The target is Phenylacetic acid degradation b from Anaerolineae: MAIQYDVFARKAHPEFLEQIGSVEVAEAADVRQAMLAAFGPEQAWLEMLAVPRQAVITVFSEQQEMAQ

Starting antibody Fv (H: marks heavy-chain and L: light-chain residues, numbered sequentially along each chain; target residues have no prefix): VH: QVQLVQSGAEVKKPGSSVKVSCKASGYDSDKLFIHWVRQAPGQGLEWMGWIFAKKDNTQYNEKFKGRVTITADKSTSTAYMELSSLRSEDTAVYYCARFEYLKDYWGQGTTVTVSS VL: DIQMTQSPSSLSASVGDRVTITCKASQNIDSSLAWYQQKPGKAPKSLISSASTLQSGVPSRFSGSGSGTDFTLTISSLQPEDFATYFCQQYGYSPRTFGQGTKVEIK

Predicted structure:
């Protein structure tokens, strides 16, 4: 069963981590290879994190316009 | 249903420039991350670079040093690849793509022909 | 840049045949290798990532193996829809590079 990971990255120290997309993997052990395949090389980035989507708890969020 | 739709075929003279568009739909434009890849007739594929549109972050294949510029317009969810100082060997089909590891999405391709 | 060399450049096969395509990297890329299928006039279709991990919706007759520098794509029983050109790609190092392709033709 495929697992969605949301991927966050930044290119340089003055930047904040931004969600740059997601990857779909069969298991957590594949995440590094998936991030390289989708967004590599690692040298293009200062920092990159992947978070399993189902582990995210939204504590609160601001109201927003209808998403496209 | 992620979809990438590219601009139409182009015929160009050597020394000119071409700009190919790739409109993305079916996902959040704040996460527009697009690779560009080309394929010369009868040849393999060649990676040109990528863009993350929100921060205007790019990475380029050094082979195209100074000739390729990848940009994006977040308001239209469209990425662009511009190749300048065209040569006959730049004749190719140009693809935009999004990679998500177990699923990949490709545009339909844009044929660029460079001839005198 | 890392050179990716495929063998053979082309092959002829019959439906039901076992087909093996190899790909050799000019230096160690661990398992950062993908395989693609491409039919004339169409964009490439991803088959395998990480040398051996099958993409969603790809039939199990496709398999990949290898690590380091030597990699293999196998089609265990060739089907009519499998006549196409196949490419390997390394994505471990920038720039990403592709093999020259292997054309699988009907015998």
């Amino acid at each position: 069963m495929a697992i969605q990971y949301d991927v966050f990255a930044r290119k340089a120290h003055p930047e904040f981590l931004e969600q740059i997309g997601s990857v779909e993997v069969a298991e957590a052990a594949d995440v590094r290879q998936a991030m390289l395949a989708a967004f590599g090389p690692e040298q293009a980035w200062l920092e990159m994190l992947a978070v399993p989507r189902q582990a995210v708890i939204t504590v609160f969020s601001e109201q927003q316009e209808m998403a496209q | 249903q992620v979809q990438l739709v590219q601009s139409g075929a182009e015929v160009k003279k050597p020394g000119s420039s071409v700009k190919v568009s790739c409109k993305a739909s079916g996902y959040d434009s704040d996460k527009l991350f697009i690779h560009w890849v080309r394929q010369a007739p009868g040849q393999g594929l060649e990676w040109m670079g990528w863009i993350f549109a929100k921060k205007d972050n790019t990475q380029y294949n050094e082979k195209f040093k100074g000739r390729v510029t990848i940009t994006a317009d977040k308001s239209t969810s469209t990425a662009y690849m511009e190749l300048s100082s065209l040569r006959s060997e730049d004749t190719a089909v140009y693809y935009c793509a999004r990679f998500e590891y177990l699923k990949d999405y490709w545009g339909q391709g844009t044929t660029v022909t460079v001839s005198s | 840049d890392i050179q990716m060399t495929q063998s053979p450049s082309s092959l002829s096969a019959s439906v039901g045949d076992r087909v093996t395509i190899t790909c050799k990297a000019s230096q160690n890329i661990d398992s950062s290798l993908a395989w693609y299928q491409q039919k004339p006039g169409k964009a490439p279709k991803s088959l395998i990532s990480s040398a051996s991990t099958l993409q969603s919706g790809v039939p199990s007759r496709f398999s990949g193996s290898g690590s380091g520098t030597d990699f293999t794509l196998t089609i265990s029983s060739l089907q009519p829809e499998d006549f196409a050109t196949y490419f390997c790609q390394q994505y471990g190092y920038s720039p990403r590079t592709f093999g020259q392709g292997t054309k699988v033709e009907i015998k």

All structures and binding effects described here, however plausible, were computed rather than measured.

## Variant 1: H:F33W, H:Y101K

Together, H:F33W and H:Y101K were predicted to diminish binding sharply, and no reliable complex emerged. In the starting design, H:F33 in CDR-H1 lay against the hydrophobic I20, F39 and W45, while H:Y101 in CDR-H3 covered V25, Q33, A34 and A37. Tryptophan may have crowded the first patch, or lysine brought an unwelcome charge to the second.

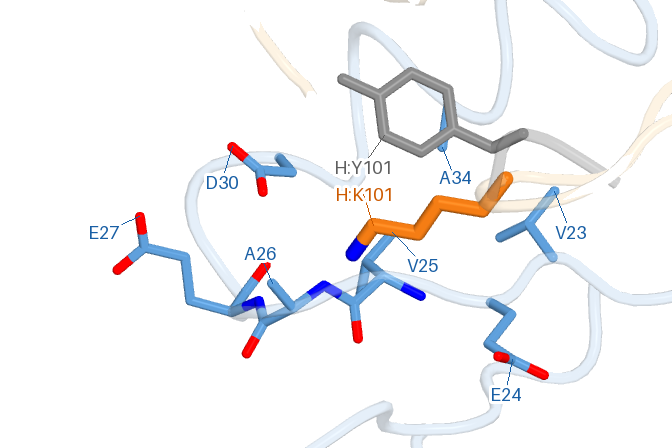
H:Y101K laid onto the earlier pose near V25, D30 and A34, with the old side chain gray, the new one orange and target residues blue. In every panel, a dashed line is a polar contact in that particular model; some don't hold up in repeat predictions, and the text doesn't count them.

## Variant 2: H:K55P, L:Y91F

H:K55P with L:Y91F was predicted to diminish binding, leaving the pose uncertain. H:K55 in CDR-H2 had rested against the acidic E15 and E18, and L:Y91 in CDR-L3 had hydrogen-bonded to Q33 while touching L36 and A37. Proline removed a complementary charge and constrained the loop, and phenylalanine removed the hydrogen-bonding hydroxyl. Either could have mattered.

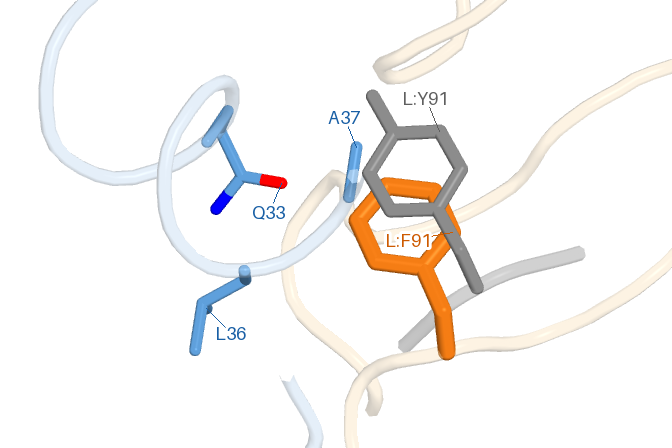
L:Y91F beside Q33, L36 and A37.

## Variant 3: H:F52I, H:F99L

The pair H:F52I and H:F99L was also predicted to diminish binding, again without a dependable pose. H:F52 had lain over E18 and I20 on a target strand, and H:F99 against the helical A38. Both replacements were still hydrophobic, which suggested that at least one site needed the reach or flat face of a ring.

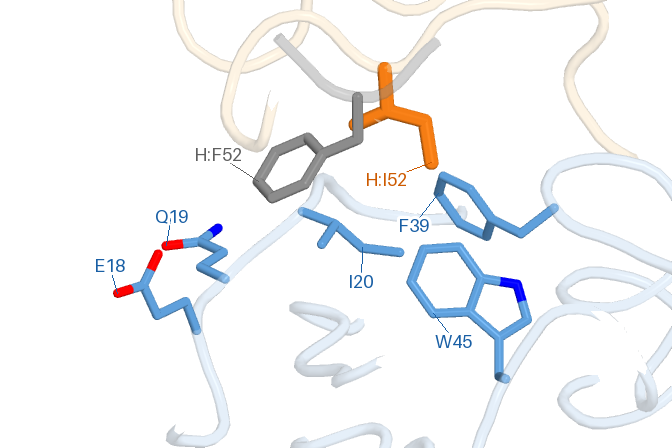
H:F52I near E18, I20, F39 and W45.

## Variant 4: H:K31Q, L:S94G

Combining H:K31Q with L:S94G was predicted to boost binding. Where H:K31 had only leaned on Q19, glutamine hydrogen-bonded to it and extended the contact along the strand to I20 and G21. L:G94 gave up the serine's contact with P41, and L:R96 lost its bond to the L36 backbone. The closer strand contact may have outweighed these losses, though neither mutation was tested alone. Both were carried into the working design.

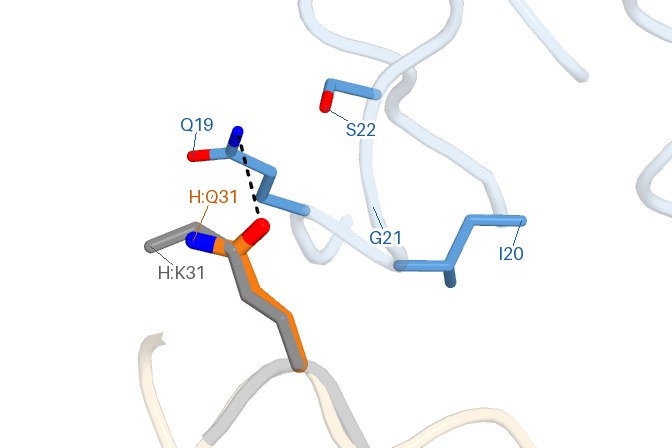
H:K31Q alongside Q19, I20, G21 and S22.

## Variant 5: H:F99Y, L:Y91W

H:F99Y and L:Y91W left predicted binding about the same and were not kept. The new rings preserved the packing, H:Y99 on A38 and L:W91 on L36 and A37, but the hydrogen bond from L:Y91 to Q33 disappeared. Elsewhere, H:Q31 left I20, and H:N57 and H:T58 released K11. Both positions appeared to tolerate a larger aromatic residue.

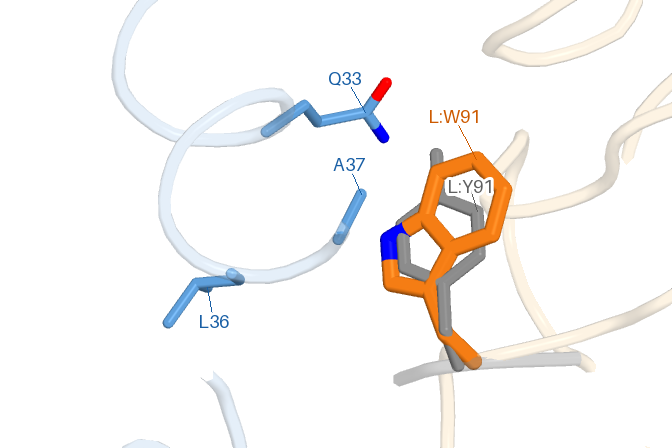
L:Y91W next to Q33, L36 and A37.

## Variant 6: H:Q31K, H:E100D

A large drop in binding was predicted for H:Q31K with H:E100D. The restored lysine covered Q19 through G21 but lacked the glutamine's hydrogen bond. H:D100 kept its backbone pairing with E24, yet its CDR-H3 neighbors shifted: H:F99 lost A38, H:K103 stopped packing against E24, and H:Y101 traded A37 for D30. The shorter acid may have unsettled the loop, adding to any cost of the reversion.

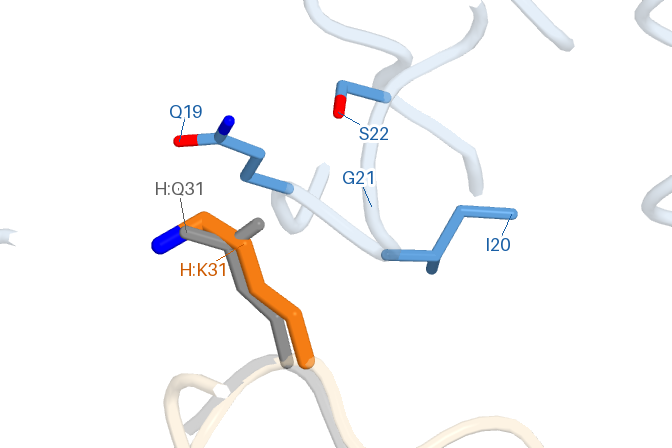
H:Q31K against the strand from Q19 to S22.

## Variant 7: H:W50T, L:Y91W

Pairing H:W50T with L:Y91W was predicted to diminish binding greatly. H:W50 in CDR-H2 had hydrogen-bonded to the G40 backbone and packed against A44 and W45, whereas threonine made no lasting contact. The pose shifted, with L:W91 reaching G40 and bonding to the L36 backbone instead of Q33, while H:F33 lost W45 and H:F52 moved from E18 to W45. Since L:Y91W had been tolerated in variant 5, removing the large heavy-chain indole was the likelier cause.

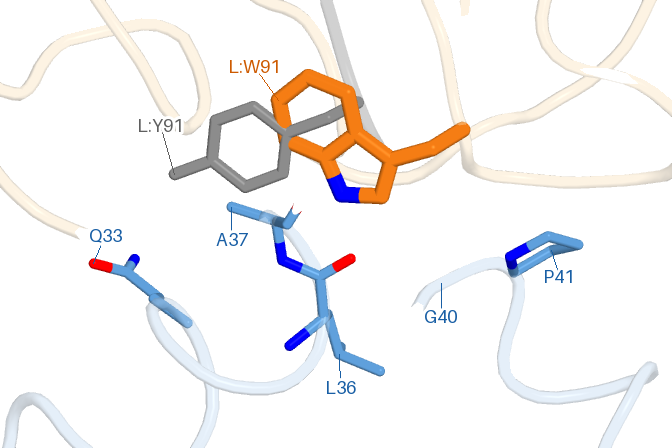
L:Y91W among Q33, L36, A37, G40 and P41.

## Variant 8: H:N57Y, L:Y91W

With H:N57Y as its partner, L:Y91W was predicted to boost binding. H:N57 had touched only K11, but the longer tyrosine also reached W45 and E15, hydrogen-bonding to the latter. Nearby, H:K55 formed a salt bridge with E15. L:W91 maintained the tyrosine's interactions with Q33, L36 and A37, although L:S50 drew back from Q33. The new contacts pointed to CDR-H2 as the probable source of the gain, and both mutations joined the working design.

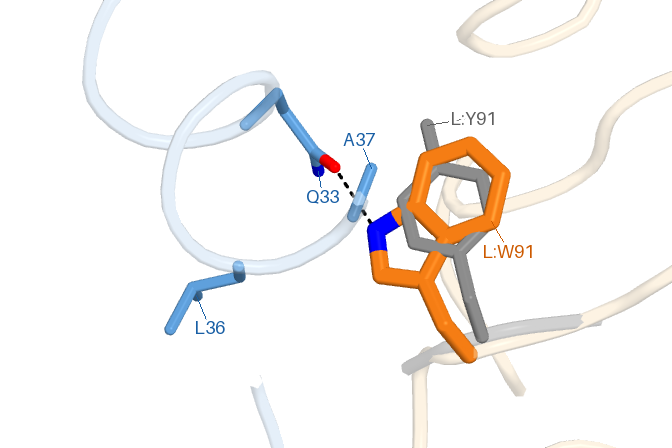
L:Y91W facing Q33, L36 and A37.

## Variant 9: H:R98L, H:L102M

The CDR-H3 mutations H:R98L and H:L102M were predicted to diminish binding severely. H:R98 had only grazed G21 and S22, and its replacement made no stable contact. H:L102 had paired backbones with E24 and packed along E24, V25 and A26, all of which methionine lost. Interactions of H:Q31 with Q19, H:K54 with E18 and H:K55 with E15 also broke. Either the branched leucine or the arginine at the loop's base may have held CDR-H3 in place.

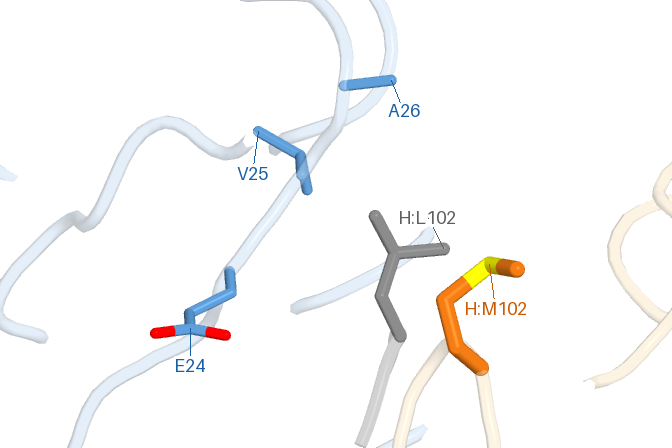
H:L102M near E24, V25 and A26.

## Variant 10: H:R98T, L:G94R

Binding was predicted to fall steeply with H:R98T and L:G94R, and no trustworthy pose was found. Neither original residue had done more than brush the target, so lost contacts did not explain the result. Arginine may have been too bulky beside P41. Alternatively, this second setback on replacing H:R98 could reflect a role in supporting the loop.

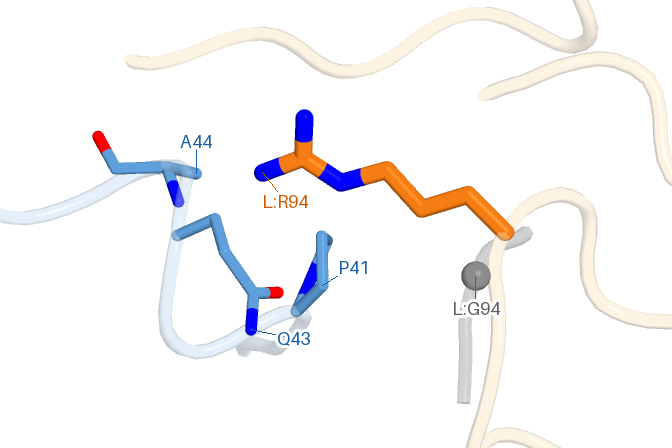
L:G94R laid onto the earlier pose near P41, Q43 and A44.

## Variant 11: H:Y57F, H:F99E

H:Y57F plus H:F99E was predicted to diminish binding markedly, and the complex could not be modelled reliably. Phenylalanine lacked the hydroxyl that had linked H:Y57 to E15. Glutamate replaced the ring lying on A38 with a charge, probably a costly exchange against a methyl group. The two effects could not be separated.

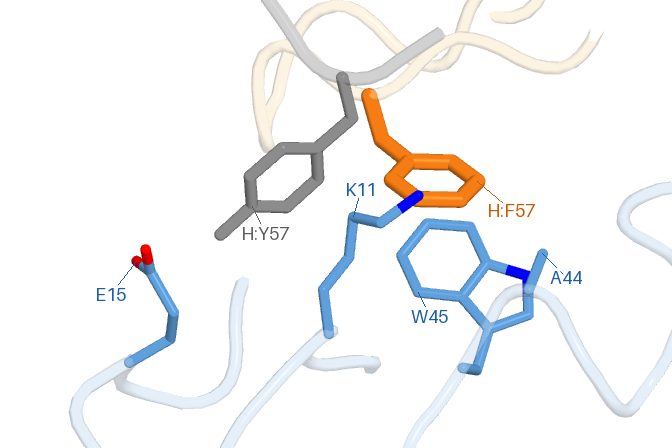
H:Y57F laid onto the earlier pose among K11, E15, A44 and W45.

## Variant 12: H:E100D, L:W91F

Introducing H:E100D and L:W91F was predicted to diminish binding. This time H:D100 lost the backbone pairing with E24 and only skimmed the strand. L:F91 still covered L36 and A37 but had no donor for Q33, and the salt bridge between H:K55 and E15 also opened. Weaker polar anchoring on both strand and helix was a plausible explanation.

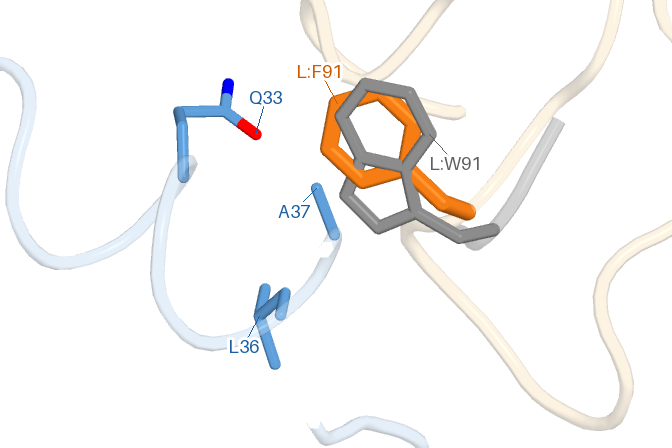
L:W91F beside Q33, L36 and A37.

## Variant 13: H:F52I, H:Y101K

The prediction for H:F52I with H:Y101K was greatly diminished binding, with no credible pose. These mutations removed the ring over E18 and I20 and the ring over V25, A34 and A37. Each had already accompanied a loss with a different partner, strengthening the suspicion that these surfaces preferred aromatic side chains.

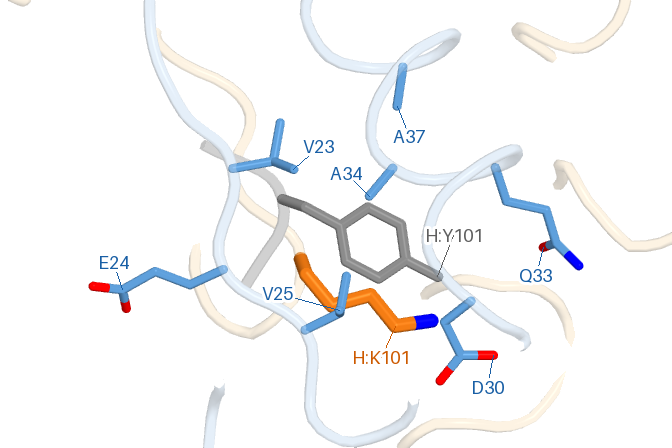
H:Y101K near V23, V25, D30, Q33, A34 and A37.

## Variant 14: H:D28N, H:F33L

H:D28N and H:F33L together were predicted to diminish binding substantially. Neither H:D28 nor the asparagine held a steady contact. H:L33 retained F39 and W45 but no longer reached I20. Around it, H:H35 and H:W50 lost their bonds to the A38 and G40 backbones, and H:W50 left A44. New light-chain contacts with G40 and Q43 evidently did not compensate. Leucine probably underfilled this hydrophobic patch, though the lost charge may have contributed.

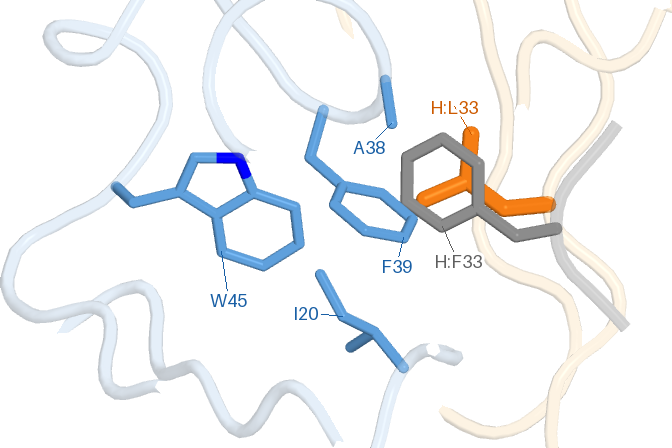
H:F33L among I20, A38, F39 and W45.

## Variant 15: H:Q31P, L:S50G

H:Q31P with L:S50G was predicted to boost binding. Proline gave up the hydrogen bond to Q19 but packed along Q19, I20 and G21, regaining I20, which the glutamine no longer touched. L:G50 in CDR-L2, like the serine, merely grazed Q33. H:D28 gained a salt bridge with R53, and H:E100 packed against and hydrogen-bonded to S22, while L:S32 and L:W91 lost their earlier bonds to Q33. Proline may have stiffened CDR-H1 in a shape suited to the strand, although the glycine's share was unknown. Both entered the working design.

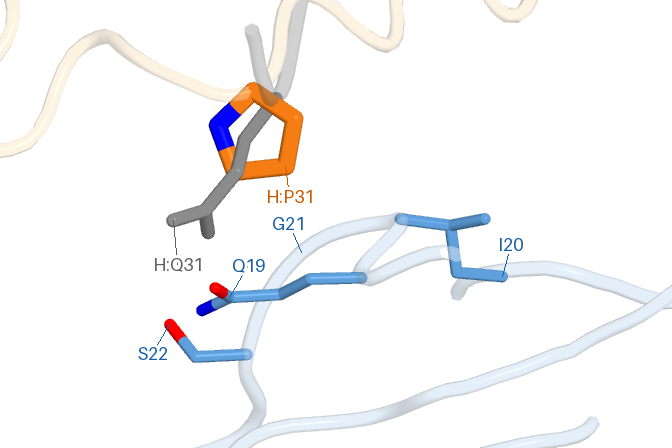
H:Q31P along Q19, I20, G21 and S22.

## Variant 16: H:F33E, H:F52L

A steep loss of binding was predicted for H:F33E with H:F52L, and the pose was unresolved. Glutamate brought a charge to the nonpolar I20, F39 and W45, while leucine replaced the ring spanning E18 through I20. Both original rings had touched I20, so the pair probably disrupted a shared hydrophobic core.

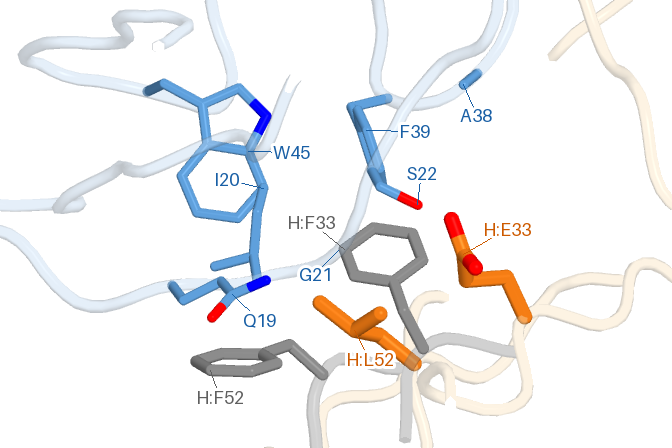
H:F33E and H:F52L near Q19, I20, F39 and W45.

## Variant 17: H:P31V, H:Y101Q

Making H:P31V and H:Y101Q was predicted to diminish binding strongly. Valine matched the proline's contacts. H:Q101 kept V25, A34 and a hydrogen bond to Q33, but lost the tyrosine's packing on Q33 and A37. The bridge from H:D28 to R53 broke, and H:F52 and H:K54 stopped packing against E18. Reduced helix coverage, a looser CDR-H1, or both may have been responsible.

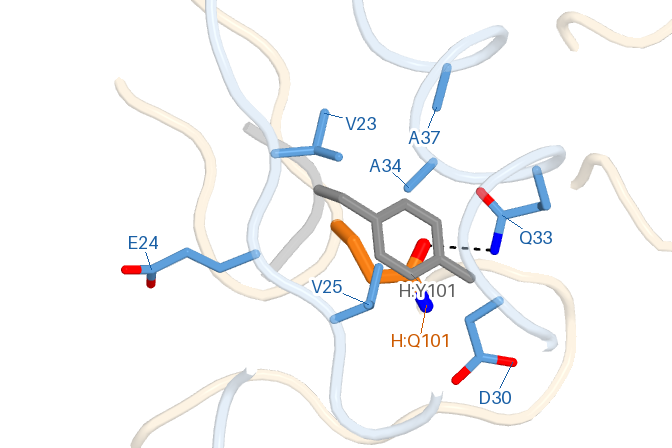
H:Y101Q near V25, Q33, A34 and A37.

## Variant 18: H:K54R, H:E100D

Though both preserved charge, H:K54R and H:E100D were predicted to diminish binding. H:R54 lost the lysine's salt bridge and packing with E18. H:D100 lost both the S22 interactions and the backbone pairing with E24, and H:F99 again left A38. Side-chain length and shape seemed to matter as well as charge.

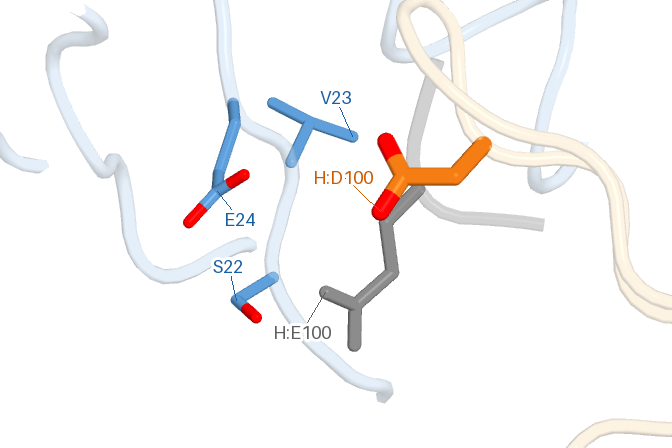
H:E100D beside S22, V23 and E24.

## What the predictions favor

Variant 15 was the best design overall, with a confidently modelled interface and much stronger predicted binding than the start. It carried H:K31P, H:N57Y, L:S50G, L:Y91W and L:S94G.

Final sequence: VH: QVQLVQSGAEVKKPGSSVKVSCKASGYDSDPLFIHWVRQAPGQGLEWMGWIFAKKDYTQYNEKFKGRVTITADKSTSTAYMELSSLRSEDTAVYYCARFEYLKDYWGQGTTVTVSS VL: DIQMTQSPSSLSASVGDRVTITCKASQNIDSSLAWYQQKPGKAPKSLISGASTLQSGVPSRFSGSGSGTDFTLTISSLQPEDFATYFCQQWGYGPRTFGQGTKVEIK

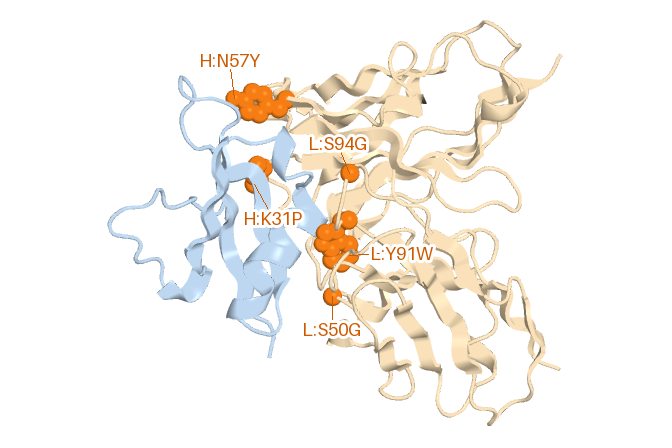
The final complex, with the target pale blue, the binder pale orange and side chains that differ from the start as orange spheres.

Every variant paired two mutations, so preferences at single positions remained inferences. The predictions favored an aromatic core: H:F33 and H:F52 around I20, H:W50 on A44 and W45, and H:Y101 across V25 and the helix from Q33 to A37. Aromatic residues also suited H:F99, where tyrosine was tolerated, and L:W91, where tyrosine or tryptophan could cover L36 and A37 while offering a hydrogen bond. H:H35, H:W50 and L:R96 secured the target backbone at A38, G40 and A37.

Along the strand, the models favored compact H:P31 against Q19 through G21, with H:E100 and H:L102 pairing backbones with E24. Around the edge, they favored H:Y57 reaching K11, E15 and W45, together with complementary charges: H:K54 to E18, H:K55 to E15, H:K103 to E24 and H:D28 to R53. Glycine was accommodated at L:G50 and L:G94.

The changes to avoid, by these predictions, were swapping the core rings for smaller or charged side chains, enlarging H:F33, shortening H:E100 to aspartate, and replacing H:R98 despite its slight contact with the target.